Client: The target is the DeoR C-terminal sensor domain-containing protein from Helicobacter: MIILNHSLLETLEIKLINTKEELENTLPSDFLVIGSLELAKFAKLQGIDYAFLGDGVTKALMASSLGAKYLLCKKLVFAKQMQKIAENYLLDMKIISIIHDEKEIEEIATDGIDGVIFWNN

My starting minibinder is: HNSSAALKAKLARLLRKKKRYQKELKELEEAGPNSYYGKIEIKKVERRLKRAKKFIKEVKKALQ

The two are predicted to dock like this:
Amino acid sequence: MIILNHSLLETLEIKLINTKEELENTLPSDFLVIGSLELAKFAKLQGIDYAFLGDGVTKALMASSLGAKYLLCKKLVFAKQMQKIAENYLLDMKIISIIHDEKEIEEIATDGIDGVIFWNN
Amino acid sequence: HNSSAALKAKLARLLRKKKRYQKELKELEEAGPNSYYGKIEIKKVERRLKRAKKFIKEVKKALQ
């Protein structure tokens, strides 16, 4: 199981990117979060790794095709849906549930989700 | 789309995925699959490996 941004492991400099200008001003060590397919395409063209923030299957699949490393899921029901799709199509994109408490990890791990991220979005 | 070049490229990608899943499975088994969560991770990788092998067979047949 992937565990991201936990204080006892490795903390991340999470940057939610809304514009091309913001993307151009990031550091190589930043953990980039992108919510639009236009920006995802731009990041792919620049060779920049990113996590896609989404709640729709179509956009998530398009983000996978655009090279998203992670899909950040706000809701567990969506993470479960995308995990099944990722297994069926052998997607390289990892399905990551957004959590706020370590207590959430056990259910997510039991459901076979790829990972979690500690993030107060 | 289903051209010989496209199918060969797809086969190359599937073979790389198969190798990656085999390595992941070996690493998970060496790390001790004695926990409930370790068994879940192994089952996930085993399922992916099985699907990769299936897709490889299909692409090889299409290349004949």

Where do they meet?

Consultant: The binder's two helices cover target residues Glu87 to Asp92, including the hydrophobic Leu90, and a neighbouring patch from Glu106 to Asp114. All structures and outcomes here are computed, with no experimental confirmation.

Client: What happens with Ala52→Val and Phe55→Leu in the binder's second helix?

Consultant: This mutant is predicted to diminish binding. Originally Phe55 rests against the target's Leu90 and Ala52 grazes it. The mutant has no reliable placement, so its contacts are unknown.

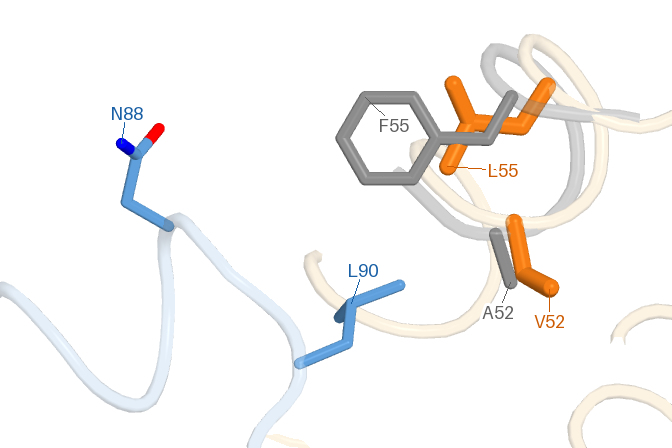
Phe55→Leu and Ala52→Val near target Asn88 and Leu90, with old side chains gray, new ones orange and target residues blue. Here and below, any dashes link polar atoms that lie close in one sampled model; only those that persist from model to model count as bonds in the text.

Client: And Lys17→Arg, Lys44→Ile, Arg51→Tyr and Ala52→Leu?

Consultant: Predicted binding diminishes sharply. Lys17 and Lys44 pair with the target's Asp92 and Asp114, and Arg51 hydrogen-bonds to its Asn88 backbone. Isoleucine cannot form a salt bridge, but without a dependable pose the cause is uncertain.

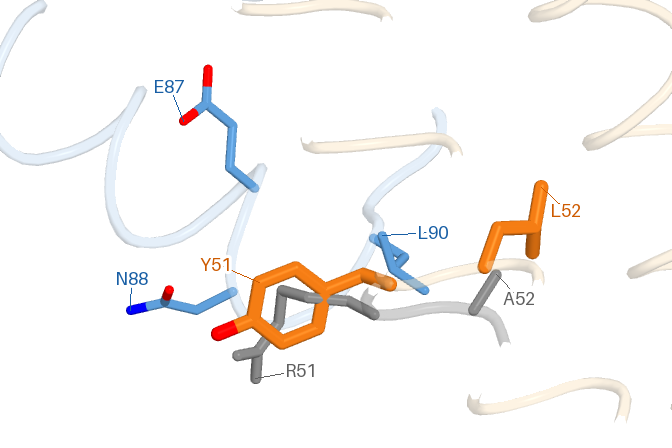
Arg51→Tyr and Ala52→Leu near target Glu87, Asn88 and Leu90.

Client: What about Tyr37→Phe with Arg48→Tyr?

Consultant: Binding is predicted to stay about level. Position 37 loses its hydrogen bond to target Glu106 but lies against Glu106, Ala109 and Thr110. Position 48 trades backbone hydrogen bonds and a salt bridge to target Glu87 for a bond to Gln83, still touching Glu87 and Leu90. Gains may offset losses.

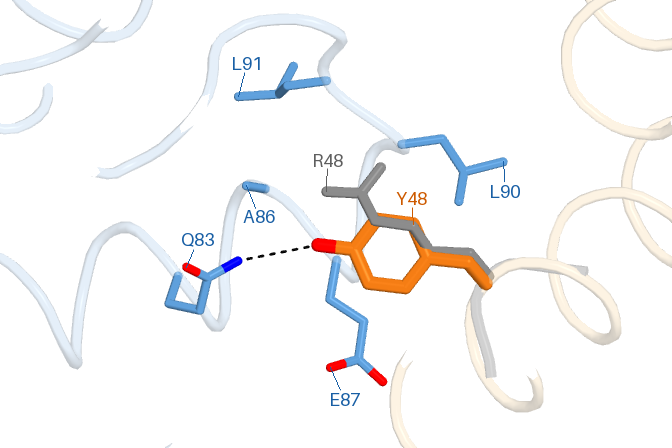
Arg48→Tyr among target Gln83, Glu87 and Leu90.

Client: Leu14→Asn with Arg48→Phe?

Consultant: These are predicted to diminish binding greatly, leaving no trustworthy pose. Leu14, in the first helix, only brushes target Leu90, though it may support the binder's fold. Phenylalanine cannot make the side-chain hydrogen bonds of arginine or tyrosine. Either could matter.

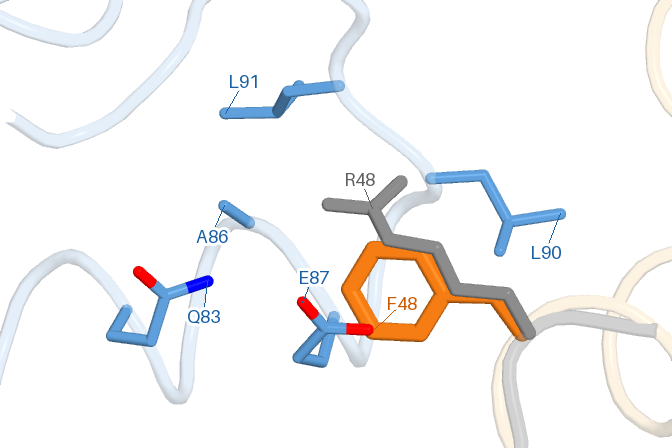
Arg48→Phe, overlaid on the earlier pose, near target Glu87 and Leu90.

Client: Suppose Arg48→Tyr comes with Tyr36→Lys?

Consultant: Little change in binding is predicted. Tyr48 again bonds to target Gln83, while Lys36 only skims Thr110, where Tyr36 rested. The ring at 36 looks dispensable. The starting design remains the template.

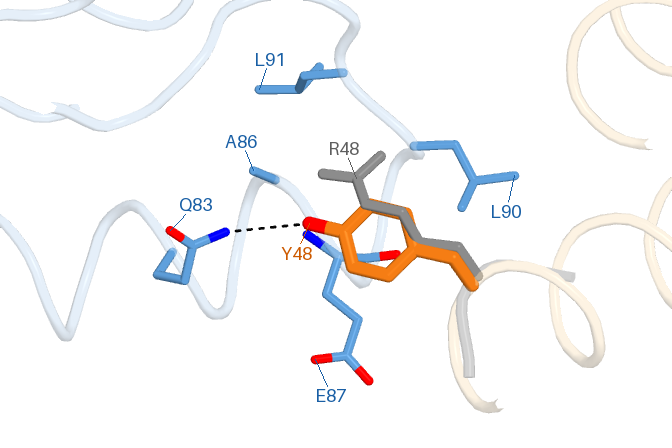
Arg48→Tyr beside target Gln83, Ala86 and Glu87.

Client: How do Leu14→Val and Lys17→Leu fare?

Consultant: Expect binding to diminish steeply. Leucine cannot reproduce Lys17's salt bridge to target Asp92 or its hydrogen bond to the Leu90 backbone. That is a plausible cause, but Val14 comes along and the pose is unresolved.

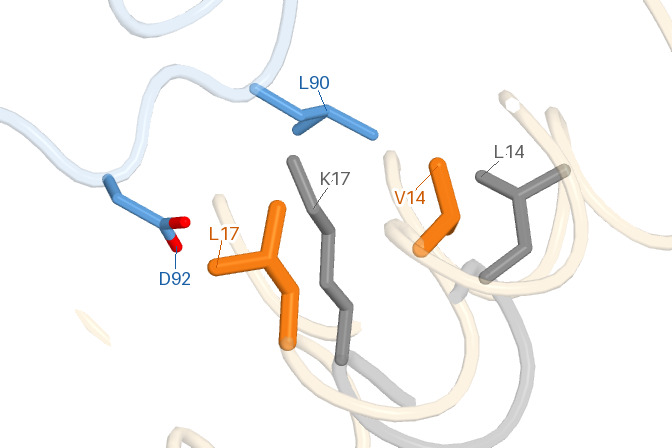
Lys17→Leu and Leu14→Val near target Leu90 and Asp92.

Client: Lys18→Arg and Arg51→Asn?

Consultant: The pair is predicted to boost binding and becomes the template. Arg51 bonded to the target's Asn88 backbone; the shorter Asn51 bonds to the Glu87 backbone and still touches Leu90. A compact amide may suit this spot. Position 18 has no lasting contact either way, though it could contribute indirectly.

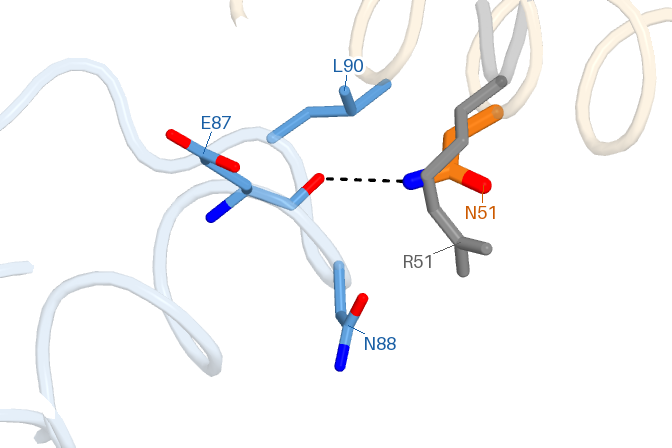
Arg51→Asn beside target Glu87, Asn88 and Leu90.

Client: On that template, Glu27→Ala and Phe55→Tyr?

Consultant: They are predicted to boost binding, so both carry forward. Tyr55 keeps the ring against target Leu90 and adds a hydrogen bond to the Asn88 backbone. The hydroxyl is a likely explanation, although Ala27, outside the interface, is not tested separately.

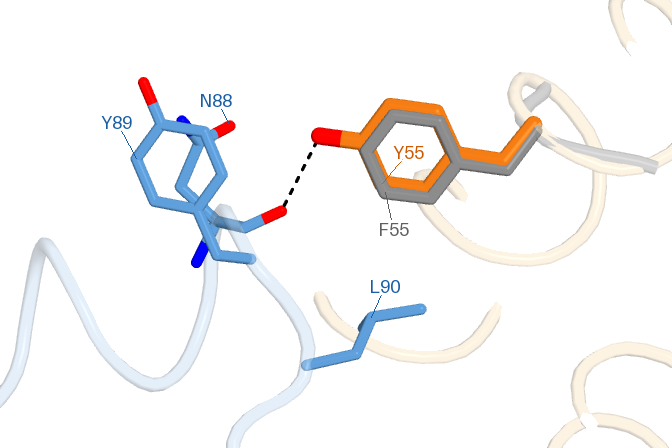
Phe55→Tyr beside target Asn88, Tyr89 and Leu90.

Client: What of Lys17→Ala, Lys44→Leu, Ala52→Tyr and Tyr55→Phe?

Consultant: Together they are predicted to diminish binding severely, with no credible pose. They remove the groups that bond to the target's Leu90, Gly112 and Asn88 backbones and add bulk beside Leu90. Their effects cannot be separated.

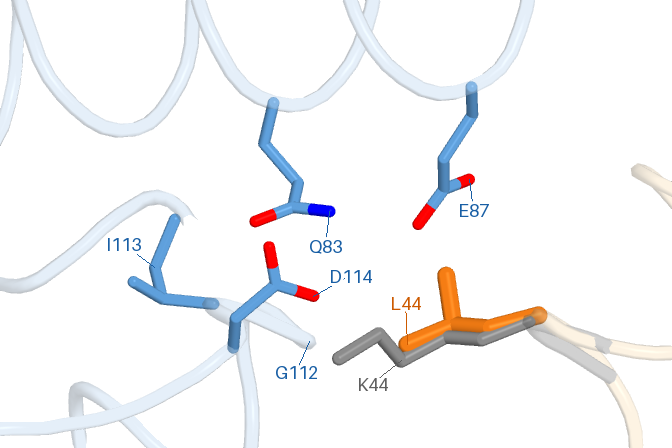
Lys44→Leu, overlaid on the earlier pose, near target Glu87, Gly112 and Asp114.

Client: Asn2→Met, Gly32→Ser, Tyr36→Lys and Lys53→Arg?

Consultant: A boost in binding is predicted, making this the template. Lys36 exchanges tyrosine's contact with target Thr110 for glancing ones with Glu106 and Thr110. The others make no persistent target contact, so the interface doesn't explain the gain.

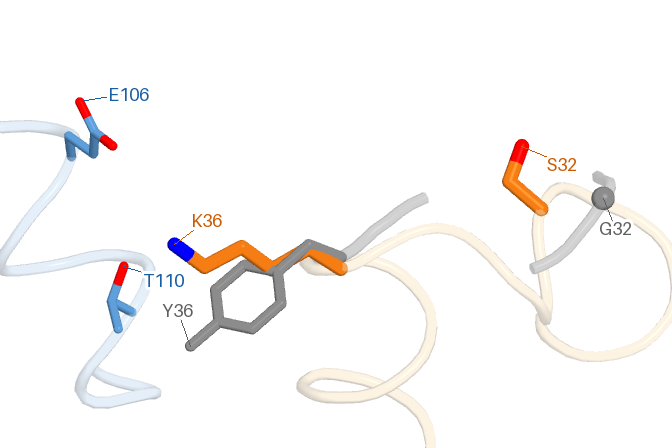
Tyr36→Lys and Gly32→Ser, shown with target Glu106 and Thr110.

Client: Then Tyr21→Phe with Lys36→Pro?

Consultant: Modelled binding diminishes markedly. Phe21, in the first helix, meets target Leu90 as tyrosine did, and Pro36 loses only faint contacts. Proline might disturb the second helix, or the missing hydroxyl might matter; the contacts don't say.

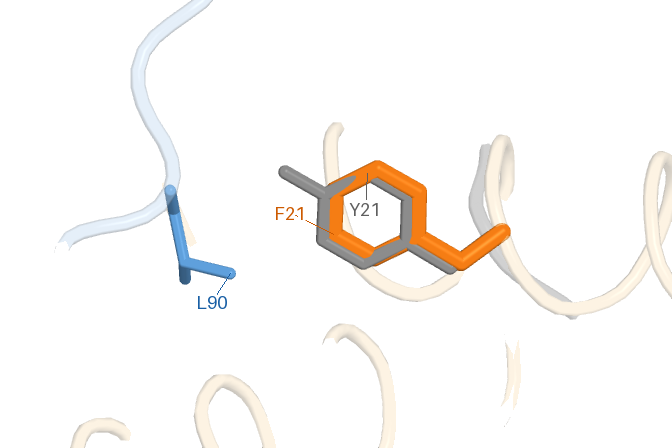
Tyr21→Phe beside target Leu90.

Client: Arg47→His and Ala52→Leu?

Consultant: This mutant is predicted to diminish binding heavily and has no convincing pose. The template's Arg47 forms a salt bridge with target Glu87, which the shorter, mostly neutral histidine is unlikely to keep. Leu52 may also crowd Leu90.

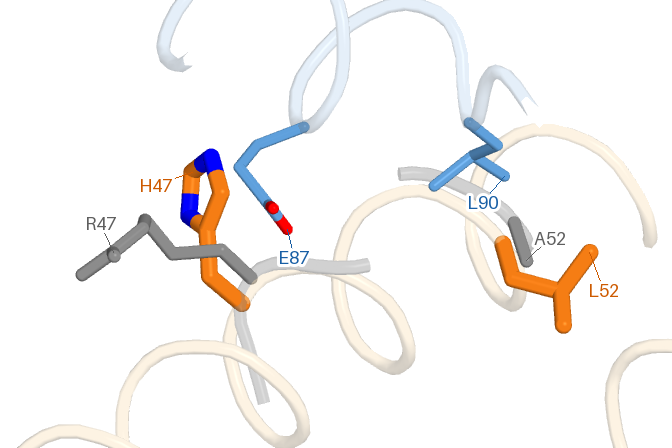
Arg47→His and Ala52→Leu near target Glu87 and Leu90.

Client: How about Lys44→Arg with Arg48→Thr?

Consultant: Binding is predicted to diminish drastically. Lys44 engages target Glu87, Gly112 and Asp114, while Arg48 lies across Glu87 and Leu90 and bonds to the Leu91 backbone. Arg44 keeps the charge, but threonine may be too short for that span. The mutant's placement is too uncertain to tell.

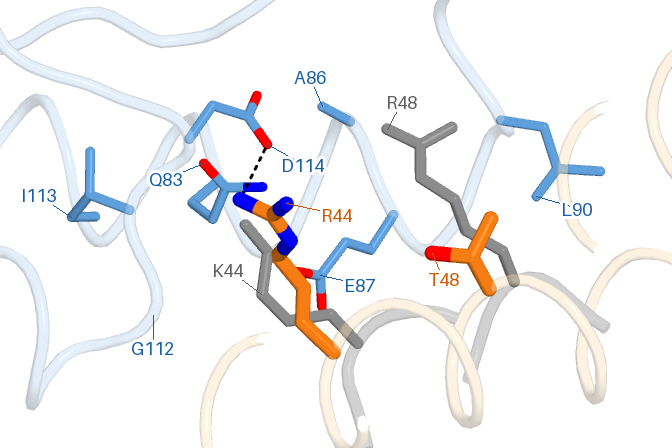
Lys44→Arg and Arg48→Thr near target Glu87, Leu90 and Asp114.

Client: Tyr21→Ala, Ile40→Arg, Glu41→Thr and Asn51→Leu?

Consultant: These too are predicted to diminish binding greatly, without a settled pose. They take away the ring on target Leu90, the hydrophobic partner of Thr110 and the amide bonding to Glu87's backbone; Glu41 only grazed Met1. No single mutation can be blamed.

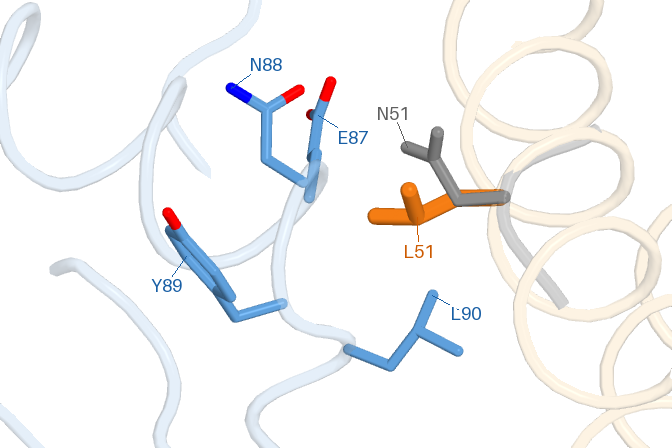
Asn51→Leu, overlaid on the earlier pose, near target Glu87, Asn88 and Leu90.

Client: And Arg20→Ala with Tyr21→Phe?

Consultant: The prediction is much diminished binding. Ala20 loses the salt bridge to target Asp92, although Lys17 picks one up, and Arg48 loses its bond to the Leu91 backbone. Phe21 still touches Leu90. Both Phe21 mutants fare poorly, which casts suspicion on losing the hydroxyl without isolating it.

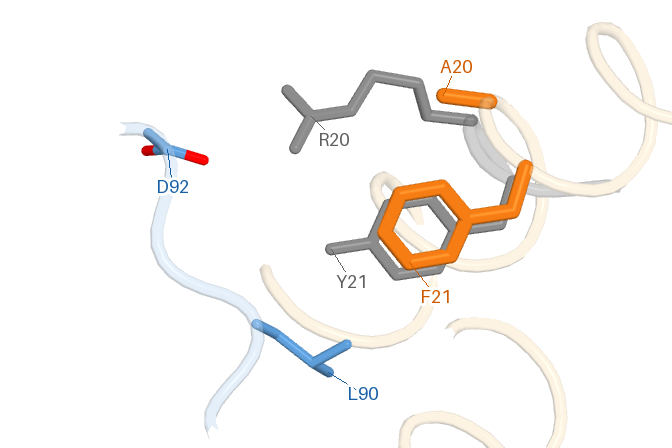
Tyr21→Phe and Arg20→Ala near target Leu90 and Asp92.

Client: Glu41→Trp and Arg47→Asn?

Consultant: Binding is expected to diminish substantially. Trp41 gains contact with target Met1 and Asp114, but Asn47 scarcely reaches Glu87, which now pairs with Lys44 and Arg48. Perhaps these cannot replace Arg47's salt bridge, or tryptophan is too bulky beside the acidic Asp114.

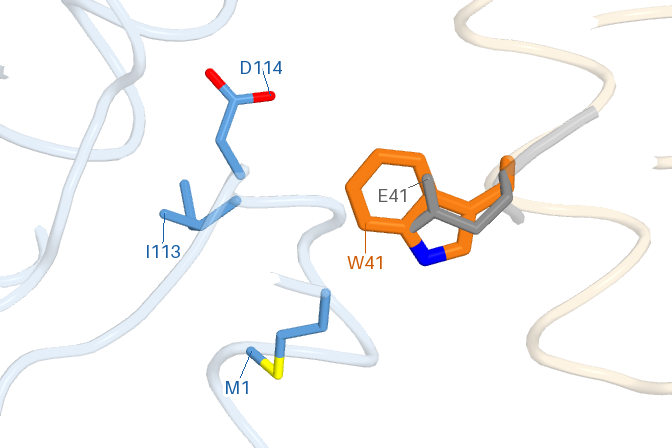
Glu41→Trp near target Met1, Ile113 and Asp114.

Client: Lys17→Met with Ala52→Leu?

Consultant: Predicted binding again diminishes sharply, and the pose is unreliable. Methionine lacks the amine that bonds to the target's Leu90 backbone, and leucine enlarges position 52 beside that same residue. Changes at both positions keep accompanying losses, though never alone.

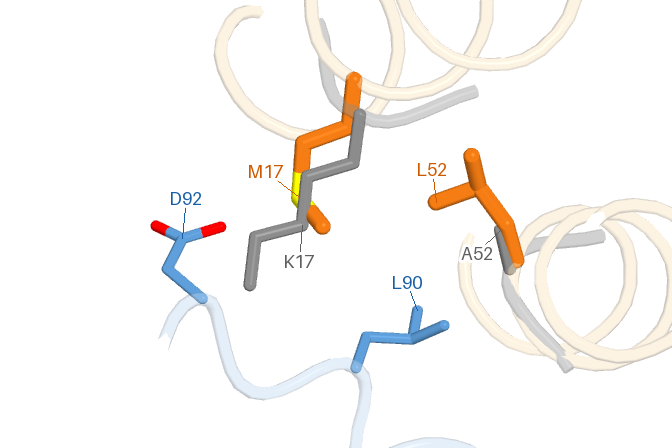
Lys17→Met and Ala52→Leu near target Leu90 and Asp92.

Client: What about Tyr37→Phe with Lys44→Met?

Consultant: Binding is predicted to hold roughly steady, so the template stays. Met44 still touches target Gly112 but loses the backbone bond and the Asp114 salt bridge. Phe37 adds contact with Glu106, and Glu41 bonds to the target's Met1 backbone. These may compensate, so a charge at 44 seems nonessential here.

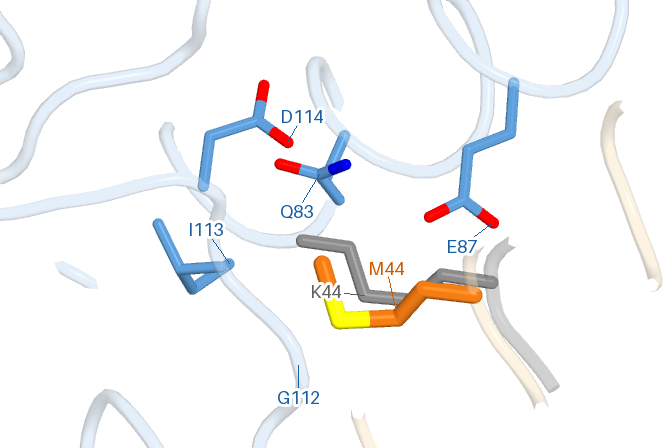
Lys44→Met near target Glu87, Gly112 and Asp114.

Client: Which design comes out best?

Consultant: The one carrying Asn2→Met, Lys18→Arg, Glu27→Ala, Gly32→Ser, Tyr36→Lys, Arg51→Asn, Lys53→Arg and Phe55→Tyr. It is predicted to bind far better than the start, with a confidently modelled interface: HMSSAALKAKLARLLRKRKRYQKELKALEEASPNSKYGKIEIKKVERRLKNARKYIKEVKKALQ

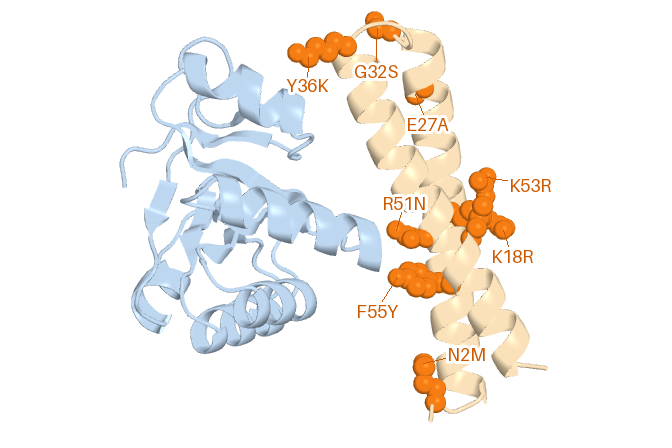
The final complex, target pale blue and binder pale orange, with side chains that differ from the start as orange spheres.

Client: So what does this target want?

Consultant: The predictions favor surrounding its Leu90 with the binder's Tyr21, Arg48 and Tyr55, while Lys17, Arg48, Asn51 and Tyr55 hydrogen-bond to the nearby target backbone. They favor Arg20 and Arg47 opposite the acidic Asp92 and Glu87. On the neighbouring patch, an aromatic ring at 37 and hydrophobic Ile40 meet target Ala109 and Thr110, and Lys44 reaches Asp114. Methionine at 44 and tyrosine at 48 are tolerated in the combinations tried.

They disfavor enlarging Ala52, replacing Leu14, Lys17, Tyr21 or Arg47, and putting proline at 36. Since every mutant combines mutations, those cautions remain inferences.